The target was a winged helix-turn-helix domain-containing protein from Aliarcobacter.

Target sequence: MKSKRSKSQKAQIKEWLEDGLEIDFWKAVEYFKCRSLPQRVEELRKEGLKIKTKYEDGTRCATYYLEKEANAK

Starting nanobody, numbered sequentially along the chain like the target: DVQLVESGGGLVQAGGSLGLSCAASGTISRYNLMGWYRQAPGKQREMVATSTRSGVISYADSAKGRFTISRDNAKNTVYLQMNSLKPEDTAVYYCNYMENTGYRGDIDYWGQGTQVTVSS

Backbone model:
Amino acid sequence: MKSKRSKSQKAQIKEWLEDGLEIDFWKAVEYFKCRSLPQRVEELRKEGLKIKTKYEDGTRCATYYLEKEANAK
Amino acid sequence: DVQLVESGGGLVQAGGSLGLSCAASGTISRYNLMGWYRQAPGKQREMVATSTRSGVISYADSAKGRFTISRDNAKNTVYLQMNSLKPEDTAVYYCNYMENTGYRGDIDYWGQGTQVTVSS
């Protein structure tokens, strides 16, 4: 019987990003109970995901996202 | 803009079941999160369940094992099946639609809320 157990935090964050959504510490905690978002992001980068980081003015809270490819043509 | 139409609330006895639905219309982003929040009198609004378009699902601990969220992306509709209802589930349930546009640039739309009342 194949397991249907919950996905890991890394897998959930990967799919969240692949759905075009952005994630910061607060969203990671709220939706995935993940308090180690930077570590999950680094693991995903090592797997080849092109995750970008941005900071808004006046904040130290990183927001991670996948760059949406502009139509190269 | 996005408009949300909720349905399915009502009065139910403890141990019963209730299904909620929420249809989103208007200019729908391909990149959205839909879900359900609830607010009981005198309490802060809390997340109950959320789902991305591909089915990345989150549940509050209070909902886990009793509630099931699902989506019909063709209809831009999210559903919440609530089983084994308890009086503490009594609240106004709000549909939420969120688009990520950046820090503090998240765009949230909220339904009008539907009352769920669970009698002992």
């Amino acid at each position: 019987m194949k397991s249907k157990r919950s996905k890991s935090q890394k897998a959930q964050i990967k799919e969240w990003l692949e759905d075009g959504l952005e994630i910061d510490f607060w969203k990671a905690v709220e939706y995935f109970k993940c308090r180690s978002l930077p570590q999950r992001v680094e693991e995903l980068r090592k797997e080849g995901l092109k995750i970008k980081t941005k900071y808004e003015d006046g904040t130290r809270c990183a927001t991670y996202y996948l760059e949406k490819e502009a139509n190269a043509k | 803009d996005v408009q949300l139409v909720e349905s399915g609330g009502g009065l139910v006895q403890a141990g019963g079941s209730l299904g909620l639905s929420c249809a989103a219309s208007g200019t729908i982003s391909r990149y959205n999160l839909m879900g359900w929040y609830r607010q009981a009198p005198g309490k802060q609004r809390e997340m109950v369940a959320t789902s991305t378009r591909s089915g990345v699902i989150s549940y509050a601990d209070s909902a886990k094992g009793r509630f099931t969220i699902s989506r019909d992306n063709a209809k831009n509709t999210v559903y919440l099946q609530m089983n084994s209802l308890k009086p503490e589930d009594t609240a106004v349930y709000y549909c939420n639609y969120m688009e990520n546009t950046g820090y503090r640039g998240d765009i949230d739309y909220w339904g009008q809320g539907t009352q769920v009342t669970v009698s002992s």

Every structure and binding effect described here was predicted by computation, and none was measured.

## Variant 1

N32R and G102W were evaluated together, and the binder was predicted to bind far more weakly than the starting design, the first baseline. Binder Asn32 in CDR1 had only grazed target Leu21, while Gly102 in CDR3 had made a backbone hydrogen bond to target Glu22. The variant had no reliable pose, so its contacts could not be read. Both swaps added considerable bulk, which may have disturbed the loops.

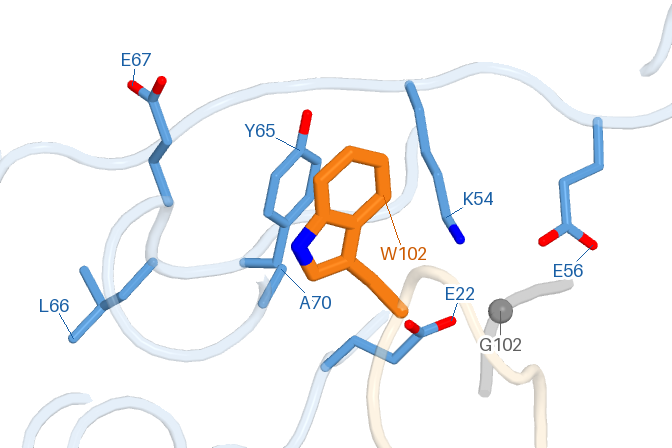
G102W near target Glu22, Lys54 and Tyr65, with the old side chain in gray, the new one in orange and target residues in blue. Each close-up shows one of several predicted models, with close polar atoms joined by dashes; only those that persist from model to model count as bonds in the text.

## Variant 2

The combination T52V, M98A and N100Y was predicted to be strongly affinity-lowering, and its placement was uncertain. In CDR2, Thr52 had packed against target Trp16, Asp19 and Leu21 and hydrogen-bonded to Asp19, a bond valine's side chain cannot make. In CDR3, Met98 had lain against target Trp16 and Lys27, and Asn100 had bonded to the backbone of target Glu22. Any of these positions could have been responsible.

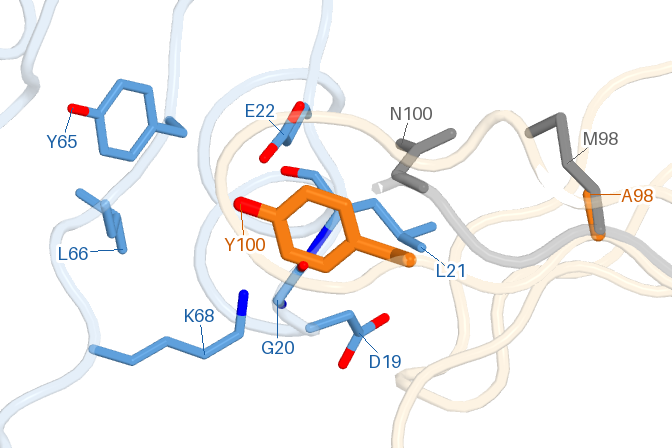
N100Y and M98A laid onto the earlier pose, near target Leu21, Glu22 and Lys68.

## Variant 3

For N32D, Y59R and N100D, the predicted binding call was greatly weakened relative to the baseline. No dependable complex emerged. Binder Asn32 and Tyr59 had been marginal, brushing target Leu21 and Lys33 respectively. Aspartate at 100 keeps asparagine's shape but cannot donate a side-chain hydrogen bond, and its charge may have been unwelcome beside target Glu22.

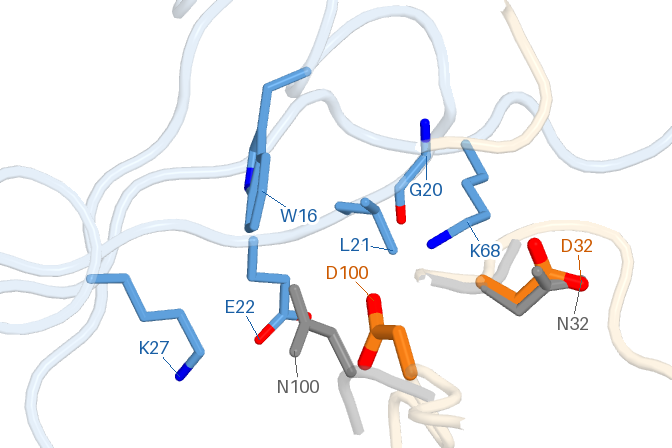
N100D and N32D laid onto the earlier pose, near target Leu21, Glu22 and Lys27.

## Variant 4

The mutant with Y31F, M98F and T101E was expected to bind much less avidly than the baseline, and it found no convincing pose. Binder Tyr31 had rested on target Gly20 and Lys68, and phenylalanine removed its hydroxyl. At 98, a rigid ring replaced the flexible methionine against target Trp16. Glu101 added an acid where threonine had skimmed target Glu22 and Lys54. Their effects could not be separated.

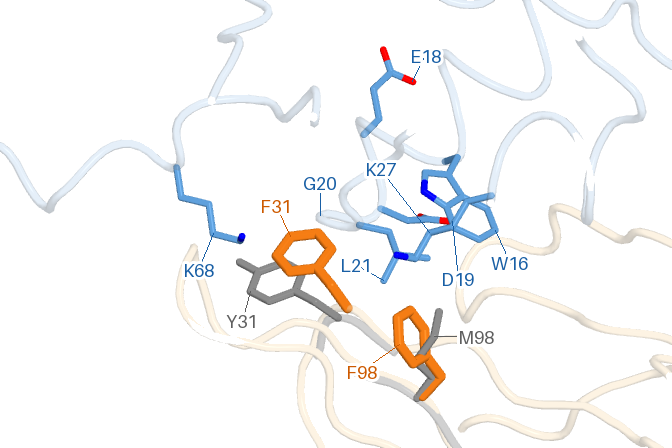
Y31F and M98F laid onto the earlier pose, near target Trp16, Gly20, Lys27 and Lys68.

## Variant 5

With R30K and Y31H, the binder was predicted to bind more strongly than the baseline. Lys30, like the arginine before it, made only glancing contact with target Asp19. His31 kept tyrosine's packing on target Gly20, gave up that on Lys68, and gained a hydrogen bond to the backbone of Asp19. The shorter ring, whose nitrogens can hydrogen-bond, plausibly suited this edge of the site, although it was never tested without Lys30. Both swaps were carried into the new baseline.

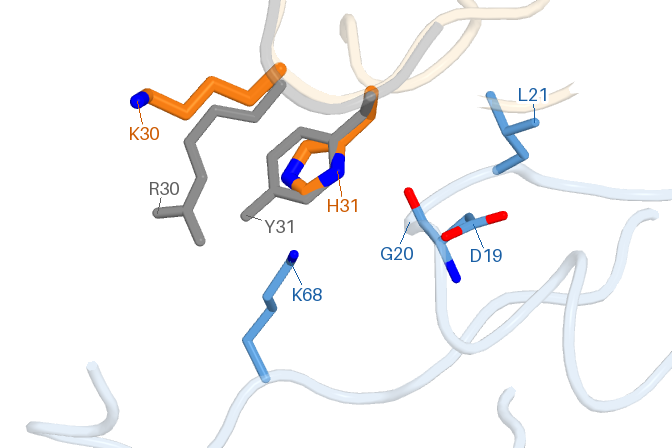
Y31H and R30K near target Asp19, Gly20 and Lys68.

## Variant 6

The CDR2 set T50M, S54Y and V56T was modelled as strongly affinity-lowering. Thr50 had touched only target Tyr31, whereas Met50 also reached Trp16 and Phe32. Tyr54 packed on target Asp19 but lost serine's hydrogen bond to it. Thr56 gained a bond to Asp19 and kept valine's contacts with target Glu15 and Phe32, though not Gln12.

Binder Leu33, Ile57 and Ser58 picked up contacts, but Thr52 stopped packing on target Trp16 and Asp19. The additions apparently did not make up for the disturbed fit around those two residues.

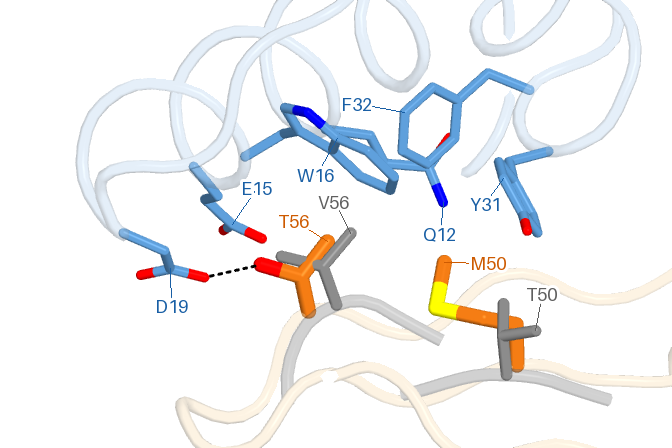
V56T and T50M near target Trp16, Asp19, Tyr31 and Phe32.

## Variant 7

For T50F and S58T, computed binding was much weaker than the baseline's. Phe50 spread across target Trp16, Tyr31 and Phe32, and binder Thr52 again lost its packing on Trp16. Ser58 had packed on target Tyr31 and hydrogen-bonded to its backbone, but Thr58 kept only faint contacts there. A new backbone bond from binder Gly102 to target Lys54 did not compensate. Bulk at 50 may have held the neighbouring residues away from the target.

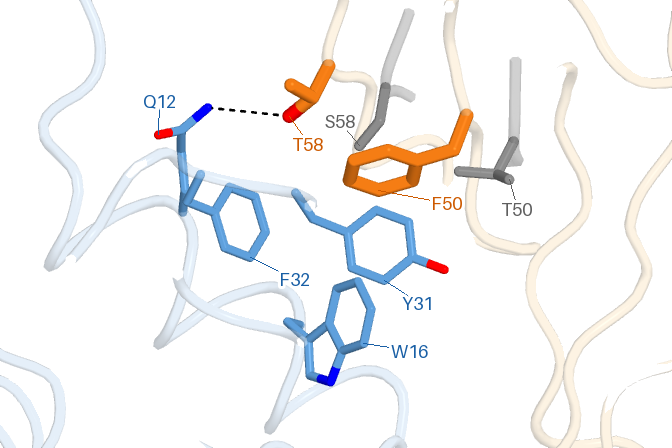
S58T and T50F near target Trp16, Tyr31 and Phe32.

## Variant 8

The H31R, T52N and V56Q mutant was expected to bind far less avidly than the baseline. Its pose was unresolved. Binder His31 and Thr52 had both bonded to target Asp19, and Val56 had packed on target Gln12, Glu15 and Phe32. Each replacement was longer and polar, and hydrogen-bonding capacity alone may have been a poor substitute for a compact fit.

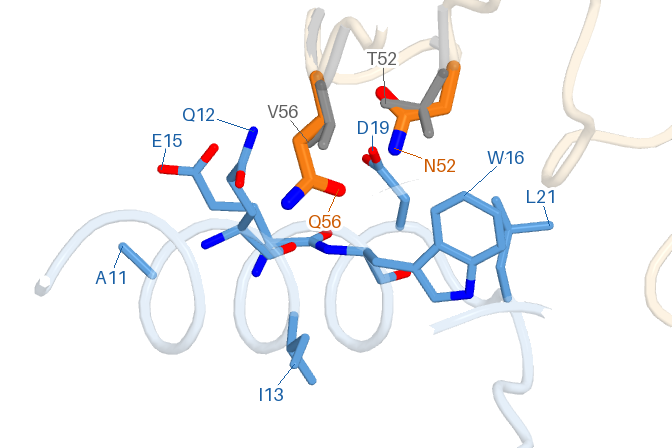
V56Q and T52N laid onto the earlier pose, near target Gln12, Glu15, Trp16 and Asp19.

## Variant 9

V56L, N100D and G105L were evaluated next, and predicted binding fell far below the baseline, with no trustworthy pose. Leucine kept binder position 56 hydrophobic but lengthened it beside target Phe32. Asp100 again put an acid next to target Glu22. Gly105 had scarcely met target Glu56, though losing a glycine could have restricted the shape of CDR3.

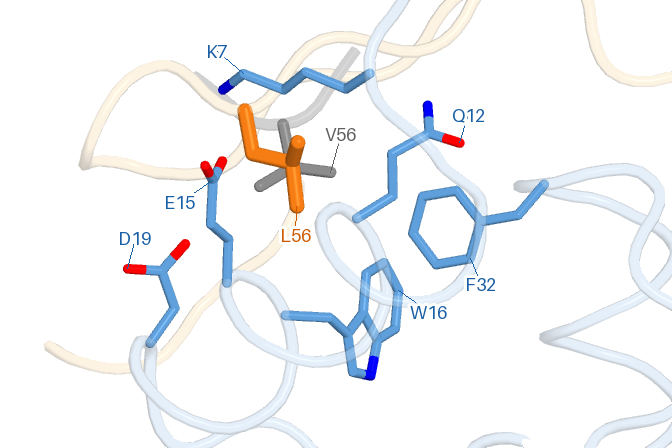
V56L near target Gln12, Glu15 and Phe32.

## Variant 10

The pair R53I and S58K was predicted to lower affinity sharply, and no pose could be assigned with confidence. Binder Arg53 had only brushed target Asp19, although its charge may have complemented that acid. Lysine at 58 was probably too long to reproduce serine's close bond to the backbone of target Tyr31.

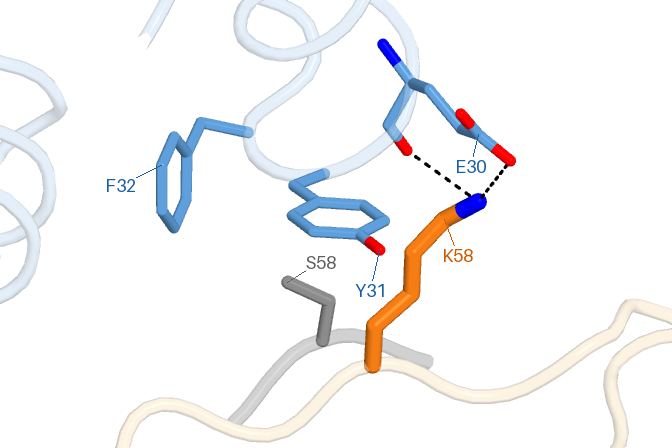
S58K near target Glu30, Tyr31 and Phe32.

## Variant 11

For I57V and N100F, the computed call was a large weakening from the baseline, without a settled pose. The first swap was conservative, at a binder residue that hardly reached target Gln12. The second removed the amide that had sat against target Leu21 and Glu22 and bonded to the latter's backbone. That made N100F the likelier cause, though it was not isolated.

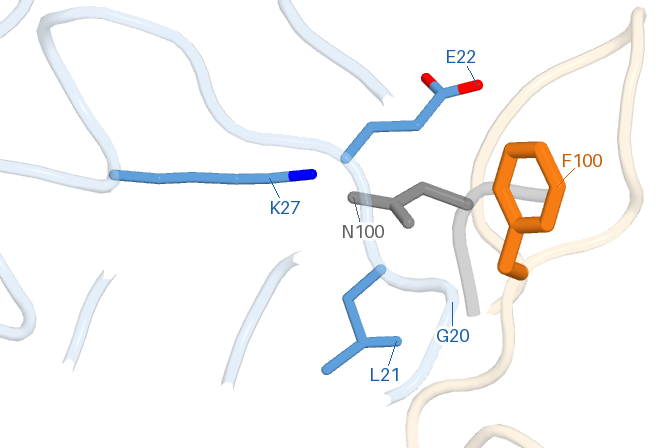
N100F near target Leu21 and Glu22.

## Variant 12

The T52S, G102A and G105D mutant was expected to bind much less avidly than the baseline, and its docking was uncertain. Serine kept the hydroxyl of binder Thr52 but lacked its methyl, which may have mattered for packing on target Trp16. In this baseline, Gly102 and Gly105 only skirted target Lys54 and Glu56 respectively. Asp105 could have been repelled by the latter.

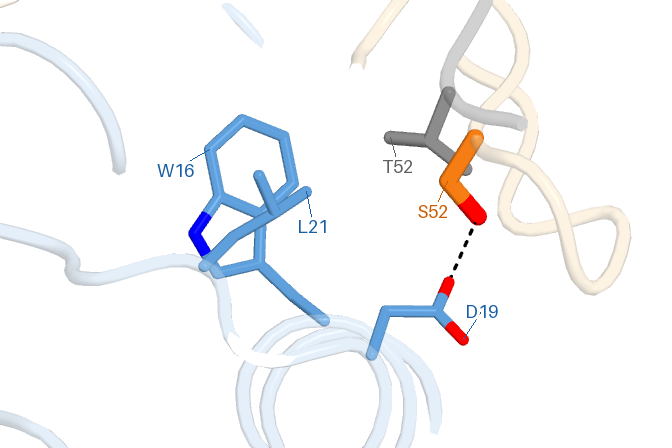
T52S near target Trp16, Asp19 and Leu21.

## Variant 13

Evaluation of T101A and D106I predicted far weaker binding than the baseline and gave no credible pose. Binder Thr101 had been peripheral, just reaching target Glu22, but Asp106 had formed a salt bridge with target Lys27. Isoleucine cannot pair with that charge, which offered the simplest explanation.

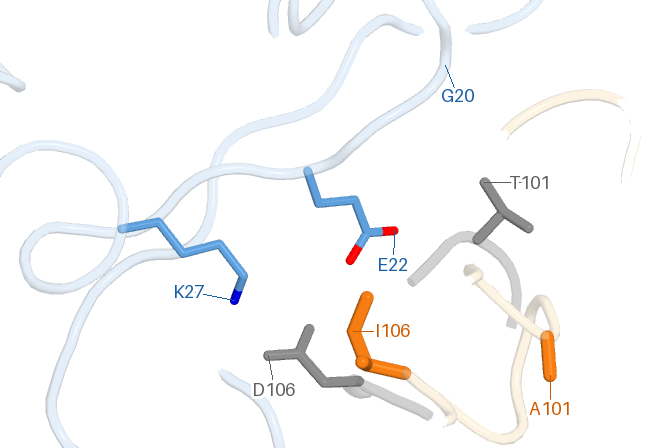
D106I and T101A laid onto the earlier pose, near target Glu22 and Lys27.

## Variant 14

The combination S54G, N100G and T101D was computed to be strongly affinity-lowering and could not be placed reliably. The glycines removed two hydrogen-bonding side chains, Ser54 at target Asp19 and Asn100 at target Glu22, and may have loosened both loops. Asp101 also brought a negative charge near Glu22.

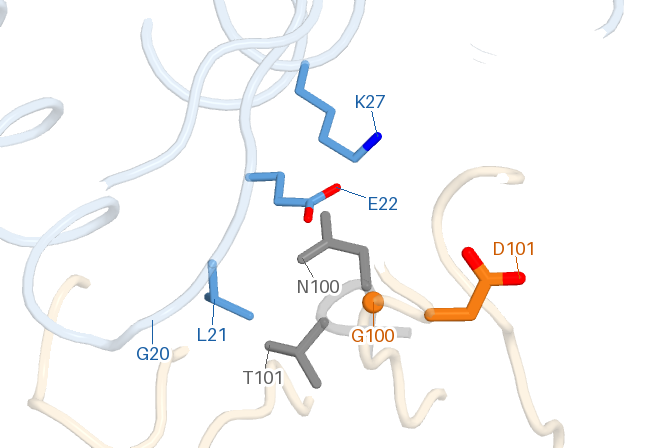
N100G and T101D laid onto the earlier pose, near target Leu21 and Glu22.

## Variant 15

For T50Q and T101L, predicted binding was greatly weakened relative to the baseline, and the pose was unclear. Binder Thr50 had packed on target Tyr31, while Thr101 had contributed little contact. Glutamine, like methionine and phenylalanine earlier, is larger than threonine. The shared outcome suggested limited room at 50, though each came with other swaps.

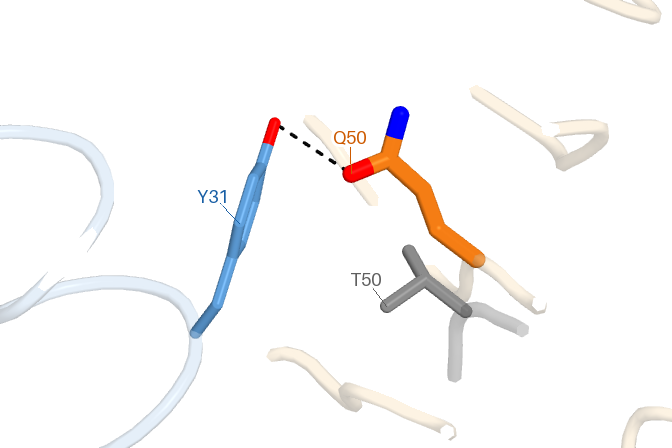
T50Q beside target Tyr31.

## Variant 16

The S54K and S58R mutant was expected to bind far less avidly than the baseline, with no well-defined complex. The two binder serines had bonded to target Asp19 and the backbone of target Tyr31. Lysine might in principle pair with Asp19, but both sites seemed to need a short side chain more than a positive charge.

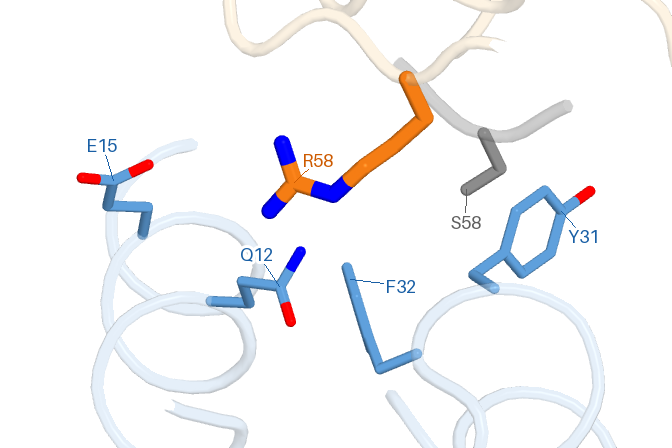
S58R near target Gln12, Glu15, Tyr31 and Phe32.

## Variant 17

With R53G and S58T, the binder was predicted to bind much more weakly than the baseline and lacked a dependable pose. Gly53 removed a positive charge near target Asp19. Thr58 kept the hydroxyl, but in variant 7 it had not retained serine's bond to target Tyr31. Even one extra methyl may have been too much there.

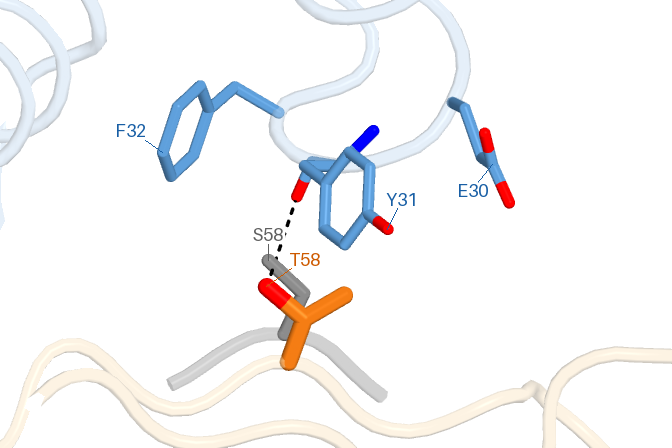
S58T near target Glu30, Tyr31 and Phe32.

## Variant 18

The CDR3 set E99Q, G102V and Y103P was predicted to be affinity-enhancing relative to the baseline. Positions 99 and 103 had no persistent target contact before or after, and Val102 grazed target Asn71 where glycine had grazed Lys54.

The main changes lay elsewhere. Binder Asn100 exchanged its bond to the backbone of target Glu22 for bonds to the Glu22 side chain and Lys68. Binder Asp106 came close to the like charge of Glu22, and Thr52 lost its packing on target Leu21. Valine and proline may have stiffened the loop in a useful shape, but the contacts credited no single swap. All three were kept.

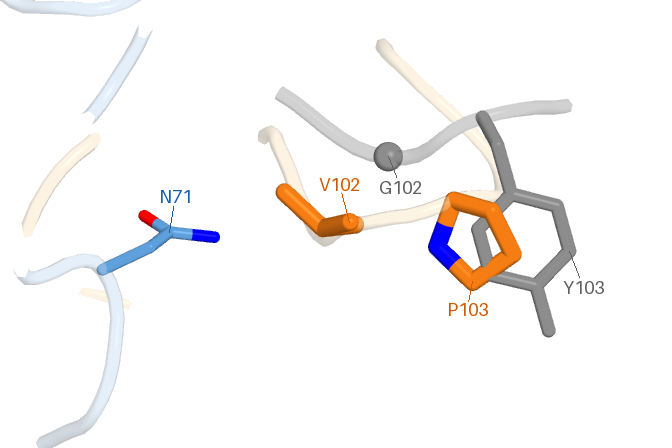
G102V and Y103P near target Asn71, with the old binder laid onto the new pose.

## What the predictions favor

The best design was variant 18, carrying R30K, Y31H, E99Q, G102V and Y103P. It was predicted to bind far more strongly than the starting nanobody, with moderate confidence in the modelled interface.

Final sequence: DVQLVESGGGLVQAGGSLGLSCAASGTISKHNLMGWYRQAPGKQREMVATSTRSGVISYADSAKGRFTISRDNAKNTVYLQMNSLKPEDTAVYYCNYMQNTVPRGDIDYWGQGTQVTVSS

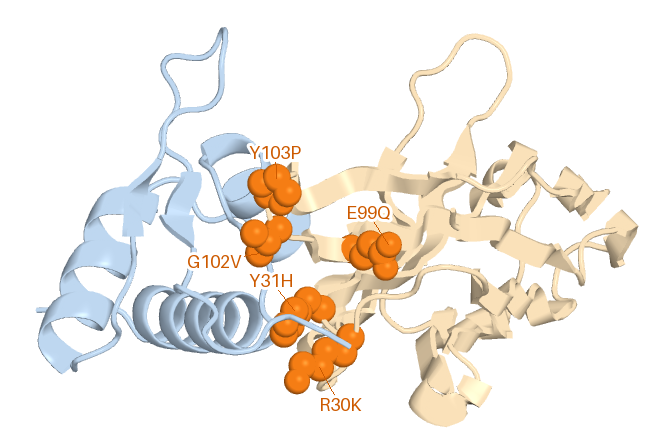
The final complex, with the target in pale blue, the binder in pale orange and side chains that differ from the start as orange spheres.

The predictions favored compact hydrogen-bonding residues around target Asp19, supplied by binder His31, Thr52 and Ser54. The target's Trp16, Tyr31 and Phe32 were covered by modestly sized side chains: binder Leu33, Thr50, Thr52, Val56 and the flexible Met98. Binder Ser58 bonded to the backbone of target Tyr31, and framework Tyr37 bonded to target Glu30 and Tyr31. A neutral amide at binder position 100 linked target Glu22 and Lys68, while the acids Asp106 and Asp61 paired with target Lys27 and Lys33.

The predictions argued against enlarging binder positions 50, 56 or 58, replacing Thr52, Ser54, Met98 or Asn100, or removing the charge at 106. Because swaps always came in groups, these remain inferences, and Leu33, Tyr37 and Asp61 were never varied. Both predicted gains came with changes at the rim, in CDR1 and CDR3, that left the central side chains in place.